The surface covered by this nanobody is a mostly helical face of a bacterial ABM domain-containing protein, a patch of aliphatic side chains with charged residues around its rim. All the structures and binding outcomes described here were predicted by computation, and none was measured.

Target sequence: MIIILARINVRPEKRRELRLTFQAIVEQLRKERGCLRANFYQAAENENEFLVVEEWATHKDTNDHLASDLITVLIGAGSLMVRPPEIMIHTVNNSKKFGSDYQ

Starting nanobody: QVQLQESGGGLVQAGGSLRLSCAASGTLSSNQPMGWYRQAPGKEREFVAAILPGGLLIYADSVKGRFTISRDNAKNTVYLQMNSLKPEDTAVYYCAVLPGFDISVDDVKYWGQGTQVTVSS

Modelled complex:
């Protein structure tokens, strides 16, 4: 399983455009093969700070996503941001749901 | 230079549907961001829907789920399918060429002439 975290800092005057754009992006991501989860969050501490969380089933599906037109959109959406998004890609070797072993 | 011509407006009863068309003169890239805006009497022009770079479709909250933007590159035409119309949708609707991800009215590159949509109760 692969987790992608994109940290975004929006220009305050472009917050509406960014919100609409990334809502559309995550809706499209959820339809892609191997996308297990895609969500767009606003930080409670800073209304101009956002996090995109993506969960992908396989490295192949993740690589297909990163090679897609969506990366071009992410770069182009940088015009709405204070700086380029900070993107971290995590390979998850093991996952366990909290409390699943309590019984 | 691009000129935009809207059509398909008219009078319709609440709950009805209309399809607006925007024919572009001149050459537009198949990836040119395009949008629909509207202006009700006494109000400022407001965003309705857009096709952004990468083919992303965005909608104002007030129309999401009821309106659908689309394009036919072979016909150089952008459409707005409006379903479940309400009296508050009454406005002049404008087609627009957008510079990118910016949808502010002040950032629009080219405006169409507008087409009137009137929704009666």
């Amino acid at each position: 399983m692969i987790i992608i975290l994109a940290r975004i800092n929006v220009r305050p005057e472009k917050r509406r455009e960014l919100r609409l754009t990334f809502q559309a992006i995550v809706e499209q991501l959820r339809k892609e093969r191997g996308c297990l989860r895609a969500n767009f969050y606003q930080a409670a501490e800073n209304e101009n700070e956002f996090l995109v969380v993506e969960e992908w089933a396989t490295h192949k599906d993740t690589n297909d996503h990163l090679a897609s037109d969506l990366i071009t959109v992410l770069i182009g959406a940088g015009s709405l941001m204070v700086r380029p998004p900070e993107i971290m890609i995590h390979t998850v070797n093991n996952s366990k749901k909290f409390g699943s072993d309590y019984q | 230079q691009v000129q935009l011509q809207e059509s398909g407006g008219g009078l319709v009863q609440a709950g009805g549907s209309l399809r607006l068309s925007c024919a572009a003169s001149g050459t537009l890239s198949s990836n040119q961001p395009m949008g629909w805006y509207r202006q009700a009497p006494g109000k400022e022009r407001e965003f309705v829907a857009a096709i952004l770079p990468g083919g992303l479709l965005i909608y104002a909250d007030s129309v999401k789920g009821r309106f659908t933007i689309s394009r036919d590159n072979a016909k150089n035409t952008v459409y707005l399918q409006m379903n479940s119309l309400k009296p508050e949708d009454t406005a002049v609707y404008y087609c627009a060429v957008l510079p990118g991800f910016d949808i502010s009215v002040d950032d629009v590159k080219y405006w169409g002439q507008g087409t009137q949509v009137t929704v009666s109760s």

Numbering runs sequentially along each chain and follows no antibody scheme. At the start, the binder's framework Phe47 and CDR2 Leu56 and Ile58 covered the target helix from Leu20 to Ile25, while framework Lys64 paired with target Glu27. CDR3 spanned from target Lys14 and Glu17 to the helix carrying Val73 and Leu80. Each candidate was made from, and compared with, the best design so far, its parent.

The first candidate had phenylalanine in place of Leu56 and asparagine in place of Asp102. The leucine had rested on target Thr21, Ala24 and Ile25, and the CDR3 aspartate had formed a salt bridge with target Lys14, close to Glu17. Predicted binding gave a large advantage to the parent. The candidate could not be placed reliably, so extra bulk and lost charge are only possible explanations.

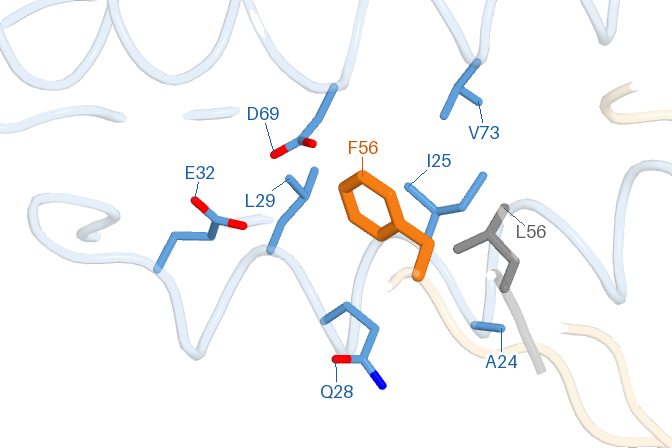
Phenylalanine in place of Leu56 near target Ala24, Ile25 and Val73, with the old side chain gray, the new one orange and target residues blue. Each close-up shows one of several predicted models, with close polar atoms joined by dashes; only those that persist from model to model count as bonds in the text.

Next came serine in place of Leu56 and lysine in place of Phe101. Leu56 had covered target Ala24 and Ile25, while the CDR3 ring had touched target Thr21, Val73, Gly76, Ala77 and Leu80. The computed binding outlook was strongly negative. No dependable binding mode emerged, perhaps because a small hydroxyl and a positive charge suited this largely nonpolar surface poorly.

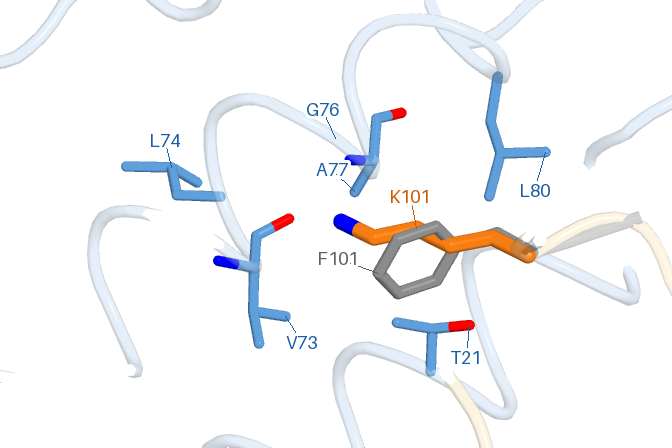
Lysine in place of Phe101, overlaid on the parent's pose, near target Val73, Ala77 and Leu80.

Glutamate in place of Asp107 lengthened a CDR3 side chain that had been salt-bridged to target Lys14. This substitution favored binding in the prediction and was carried forward. Glu107 itself only grazed Lys14, but its neighbors shifted: binder Ile58 gained target Thr21, Asp102 gained Leu80, and Ile103 gained Leu20, while Phe101 let go of Thr21, Ala77 and Leu80. The benefit probably came indirectly, through a resettling of the loop.

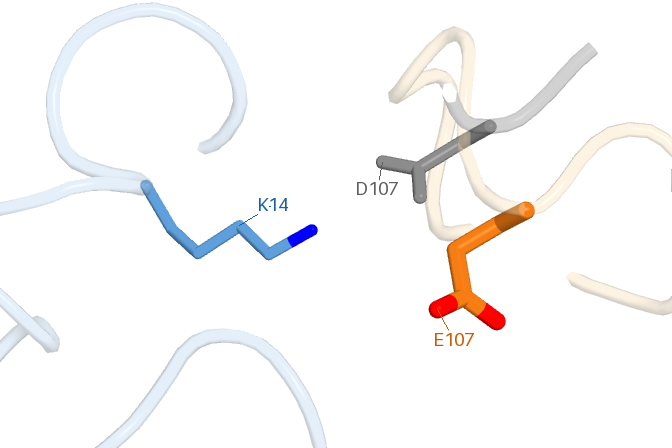
Glutamate in place of Asp107, with target Lys14.

Serine in place of Asp102 was combined with valine in place of Ile103. In CDR3, the aspartate had engaged target Lys14 and Leu80, and the isoleucine had lain against target Glu17 and Leu20. As modelled, the pair appeared to compromise binding severely. The geometry was uncertain, though removing a charge and trimming a hydrophobic contact could each have contributed.

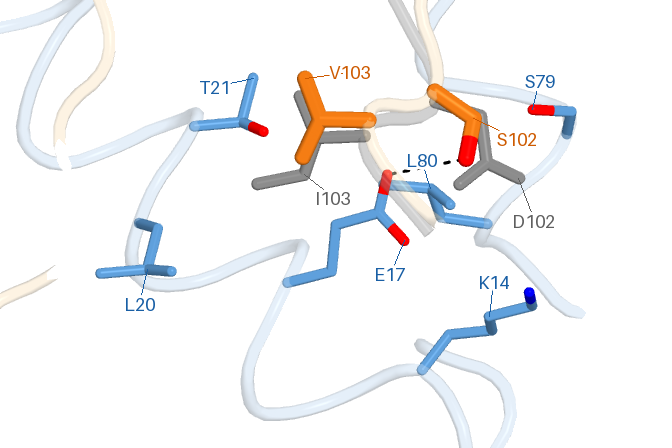
Serine in place of Asp102 and valine in place of Ile103, near target Lys14, Glu17, Leu20 and Leu80.

Another candidate put leucine in place of Phe101, by then against target Thr72, Val73 and Gly76, and lysine in place of Ile103, against target Glu17 and Leu20. The parent held a wide predicted advantage. There was no trustworthy complex to inspect, but a charged amine beside target Leu20 seems a plausible liability.

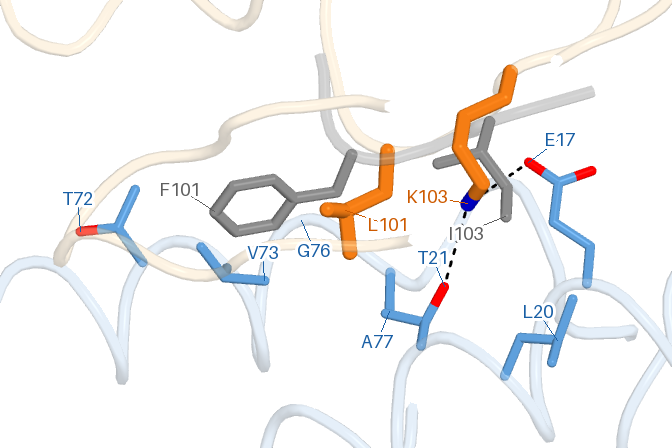
Leucine in place of Phe101 and lysine in place of Ile103, near target Glu17, Leu20 and Val73.

In CDR2, asparagine went in place of Gly54, which had no consistent partner, and aspartate in place of Tyr59, which had brushed target Leu20. The modelled outlook for binding was much poorer. Asn54 reached target Asp69, and Asp59 still only skimmed Leu20. These contacts do not explain the loss, which may reflect a disturbed loop conformation.

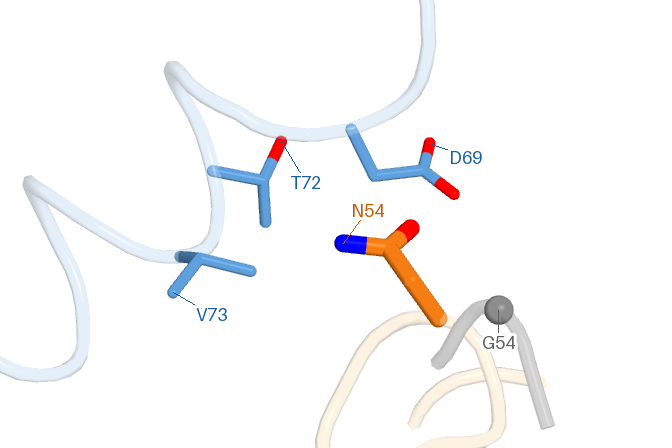
Asparagine in place of Gly54, near target Asp69, Thr72 and Val73.

Glycine in place of Asp102 and aspartate in place of Ser104 moved a negative charge along CDR3. Asp102 had contacted target Lys14 and Leu80, while Ser104 had hydrogen-bonded to that lysine and touched target Glu17. The combination was predicted to disfavor binding. Asp104 took over the salt bridge, binder Phe101 recovered target Ala77 and Leu80, and the backbone of binder Ile103 bonded to Glu17. However, the new carboxylate also lay near Glu17, and repulsion or a looser loop may have outweighed those gains.

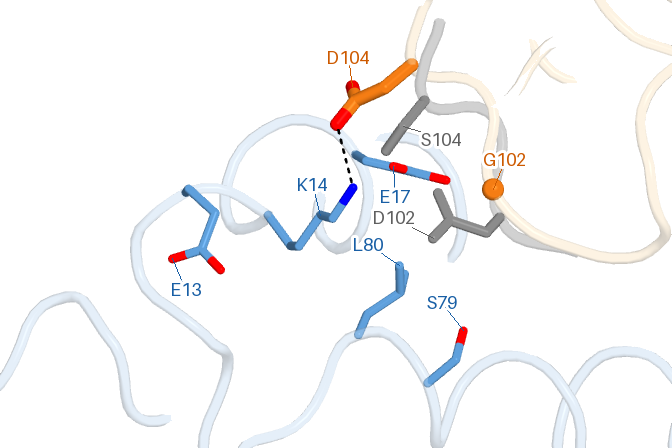
Aspartate in place of Ser104 and glycine in place of Asp102, near target Lys14, Glu17 and Leu80.

Aspartate in place of Ser104 was then paired with leucine in place of Asp102, again replacing both of these partners of target Lys14. By computation, this appeared to compromise binding. Leu102 kept contact with target Leu80, but Asp104 sat near target Glu17 with no salt bridge to compensate. Although the Ile103 backbone again bonded to Glu17, binder Phe47 and Ile103 both left target Leu20, which probably added to the cost.

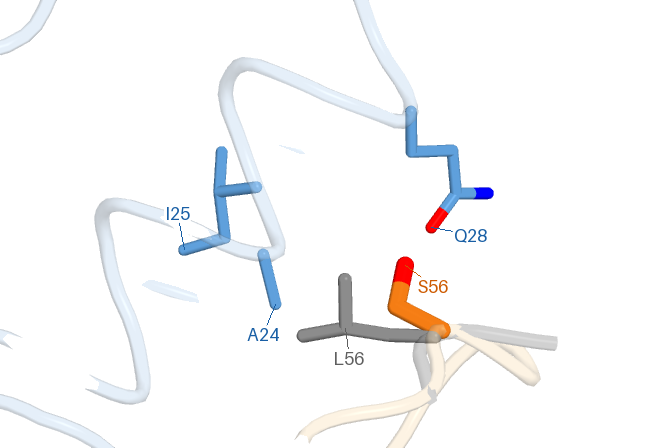
Serine in place of Leu56, overlaid on the parent's pose, near target Ala24, Ile25 and Gln28.



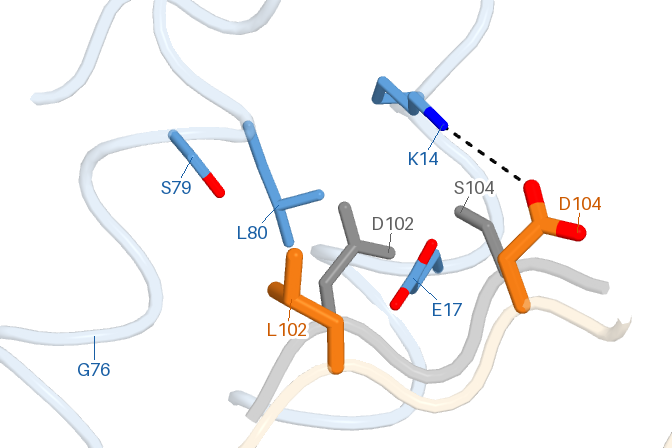
Leucine in place of Asp102 and aspartate in place of Ser104, near target Lys14, Glu17 and Leu80.

Between those two aspartate candidates came one with serine in place of Leu56, which had covered target Ala24 and Ile25, and lysine in place of Ser104, which had bonded to target Lys14. The predicted advantage lay heavily with the parent. No reliable arrangement emerged, and lost nonpolar cover or repulsion between the lysines could have been responsible.

Serine in place of Pro53 came with asparagine in place of Phe101. The CDR2 proline had made no lasting contact, and the phenylalanine had leaned on target Thr72, Val73 and Gly76. The predicted binding outlook was positive, and both substitutions joined Glu107 in the parent. Ser53 lightly touched target Asp69 and Val73, and binder Asn101 and Leu52 both met Val73. Binder Ser104 settled against target Lys14 as Asp102 lost its salt bridge. The aromatic ring was apparently dispensable in this setting, though neither substitution can be credited alone.

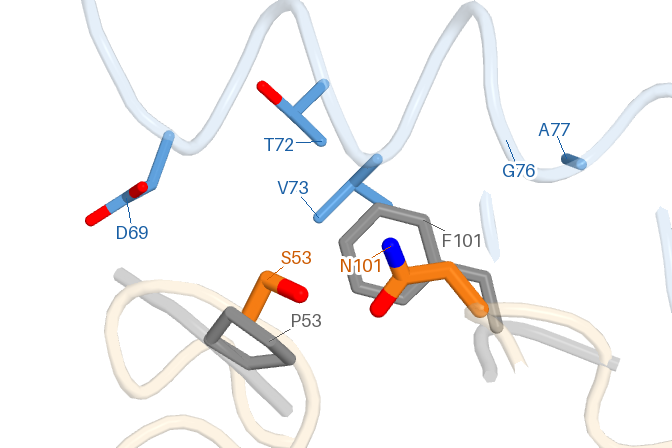
Asparagine in place of Phe101 and serine in place of Pro53, near target Asp69, Thr72, Val73 and Gly76.

The following candidate had phenylalanine in place of Ile58 and leucine in place of Asp102. The isoleucine had sat on target Leu20 and Thr21, and the aspartate had been hydrogen-bonded to target Ser79 beside Leu80. Together they strongly disfavored modelled binding. With the placement unresolved, crowding at position 58 and loss of the hydrogen bond remain conjectures.

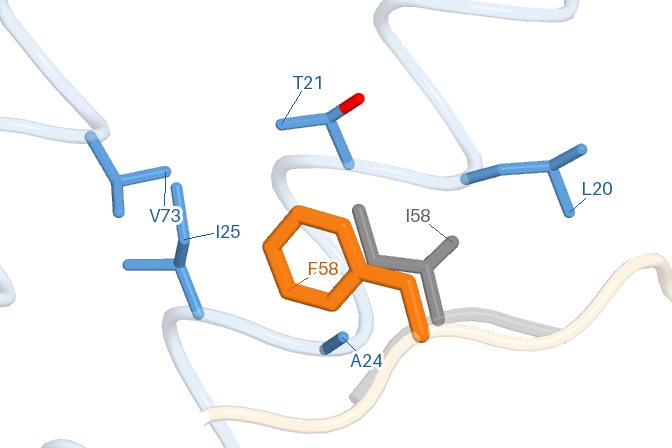
Phenylalanine in place of Ile58, near target Leu20, Thr21 and Ala24.

Leucine in place of Asp102 was also tried with asparagine in place of Ser104, altering the contacts with target Ser79 and Leu80 and with Lys14, respectively. In the prediction, binding appeared to suffer badly. Leu102 met target Gly76, Asn104 kept the bond to Lys14 and reached Leu80, and binder Asn101 gained a hydrogen bond to target Thr72. Little here explains so large a drop, although the missing aspartate is a suspect.

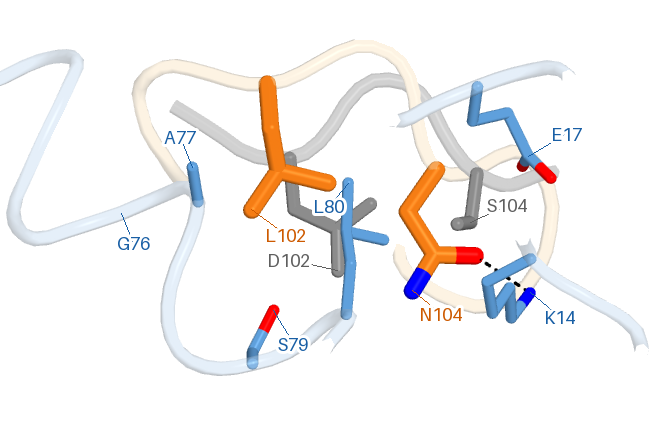
Asparagine in place of Ser104 and leucine in place of Asp102, near target Lys14, Gly76 and Leu80.

Lysines then went in place of both Ile103, which had rested on target Glu17 and Leu20, and Ser104, which had bonded to target Lys14. The computed comparison went to the parent by a wide margin. No convincing complex formed. Any attraction to Glu17 may have been overwhelmed by lost hydrophobic contact and by positive charge near Lys14.

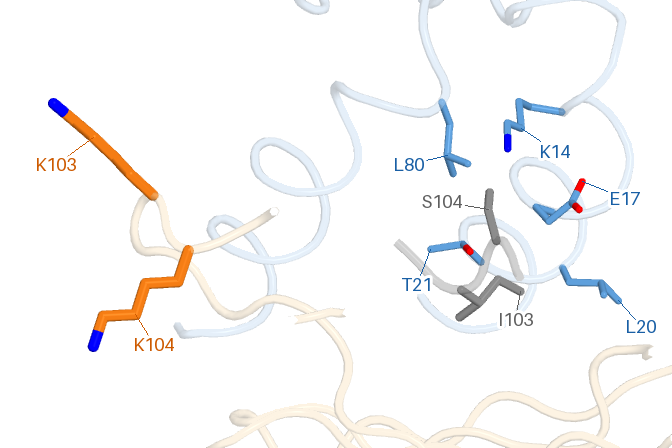
Lysines in place of Ile103 and Ser104, overlaid on the parent's pose, near target Lys14, Glu17 and Leu20.

Phenylalanine in place of Leu57 accompanied lysine in place of Ser104. The CDR2 leucine had only glanced off target Ala24, whereas the serine had held target Lys14. The expected effect on binding was strongly negative, and the orientation was undefined. Every candidate with Lys104 fared this way, which suggests repulsion from Lys14, although that substitution never came alone.

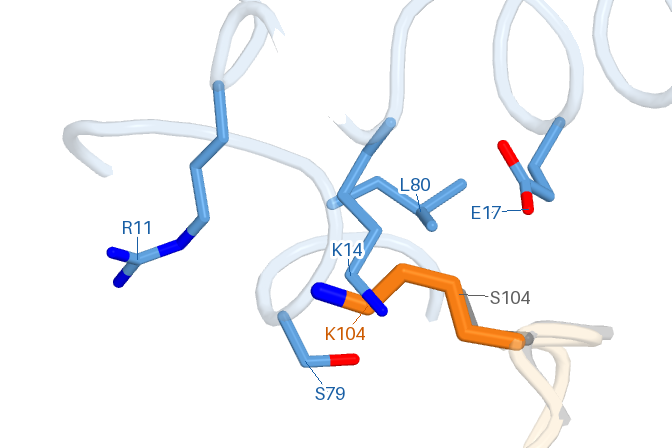
Lysine in place of Ser104, overlaid on the parent's pose, near target Arg11, Lys14 and Glu17.

Isoleucine in place of Leu56 was paired with glycine in place of Ile103. Leu56 had by then nestled among target Ala24, Ile25, Gln28, Leu70 and Val73, and Ile103 still covered target Glu17 and Leu20. These substitutions were predicted to disfavor binding greatly. No new contacts could be trusted, but glycine removes the side chain altogether, and a beta-branched residue may have fitted the leucine's niche poorly.

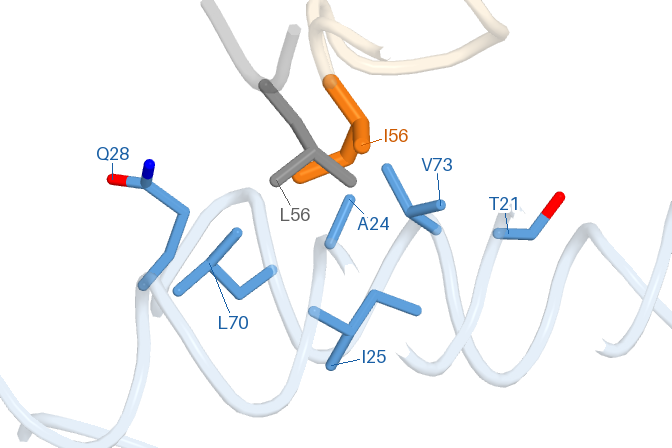
Isoleucine in place of Leu56, near target Ala24, Ile25, Gln28, Leu70 and Val73.

Valine in place of Ile58 shortened the side chain over target Leu20 and Thr21, while arginine in place of Pro99 changed a CDR3 position with no regular target contact. As computed, the pair appeared to boost binding, and both were kept. Val58 retained the same partners, and Arg99 found none. Binder Asn101 gained a backbone-to-backbone hydrogen bond with target Gly76 and contact with Ala77, and binder Asp102 regained its salt bridge to target Lys14. In CDR2, Leu52 released target Val73, and Leu56 released target Gln28 and Leu70. CDR3 may have seated better, through either substitution or both.

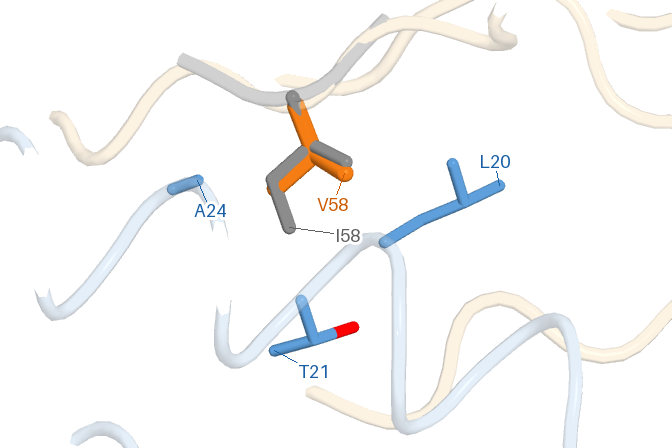
Valine in place of Ile58, near target Leu20, Thr21 and Ala24.

Arginine in place of Gly54 was combined with glutamate in place of Asp102. The glycine had just reached target Asp69, while the aspartate had bridged to target Lys14 and hydrogen-bonded to Ser79 and the Leu80 backbone. Predicted binding gave the parent a large advantage. The candidate had no well-defined position. Glutamate may have been too long for that network, but the earlier candidate that replaced Gly54 also did badly.

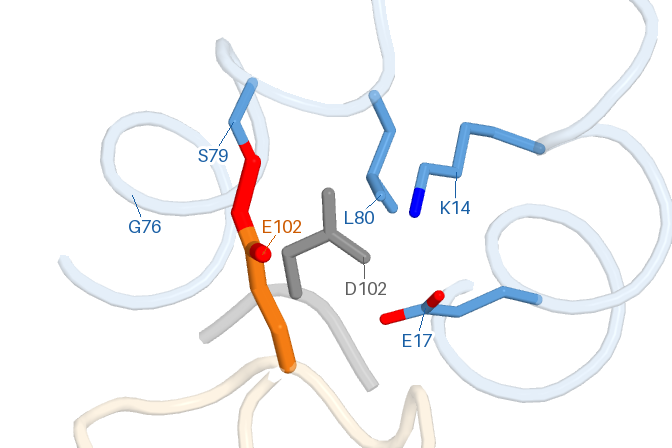
Glutamate in place of Asp102, near target Lys14, Ser79 and Leu80.

The best design overall carried serine in place of Pro53, valine in place of Ile58, arginine in place of Pro99, asparagine in place of Phe101 and glutamate in place of Asp107. It was predicted to bind far better than the start, with a confidently modelled interface.

Final nanobody: QVQLQESGGGLVQAGGSLRLSCAASGTLSSNQPMGWYRQAPGKEREFVAAILSGGLLVYADSVKGRFTISRDNAKNTVYLQMNSLKPEDTAVYYCAVLRGNDISVDEVKYWGQGTQVTVSS

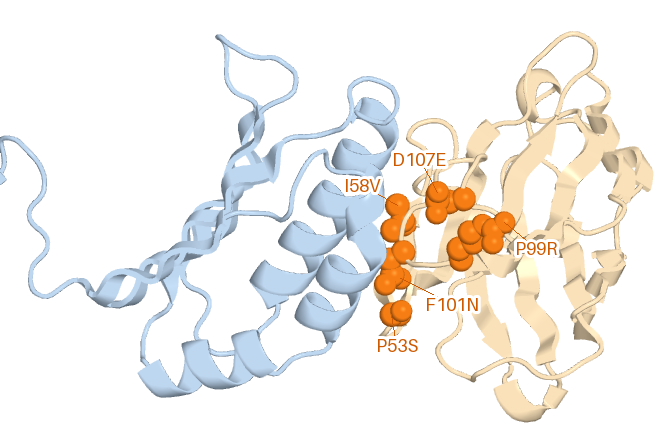
The whole final complex, with the target pale blue, the binder pale orange and the side chains that differ from the start as orange spheres.

The predictions favor a binder that covers target Leu20, Thr21, Ala24 and Ile25 with hydrophobic side chains: phenylalanine at 47, leucine at 56, a compact aliphatic residue at 58 and isoleucine at 103. Along the target helix from Thr72 to Ala77, they favor the polar pair Ser53 and Asn101, with the asparagine hydrogen-bonding to the target backbone. At the rim they favor complementary charges. Binder Asp61 and Lys64 meet target Arg19 and Glu27, and binder Asp102 and Asp106 meet target Lys14, with a small neutral serine at 104 alongside. Asp102 also ties CDR3 to target Ser79 and Leu80, and glutamate is preferred to aspartate at 107 despite making little direct contact.

The predictions argue against replacing binder Gly54, Leu56, Asp102 or Ile103, against a bulky ring at 58, against lysine at 101, 103 or 104, and against an acid at 104 beside target Glu17. All of these cautions come from paired substitutions, so they are firmest where the loss recurred with different partners, above all at Asp102.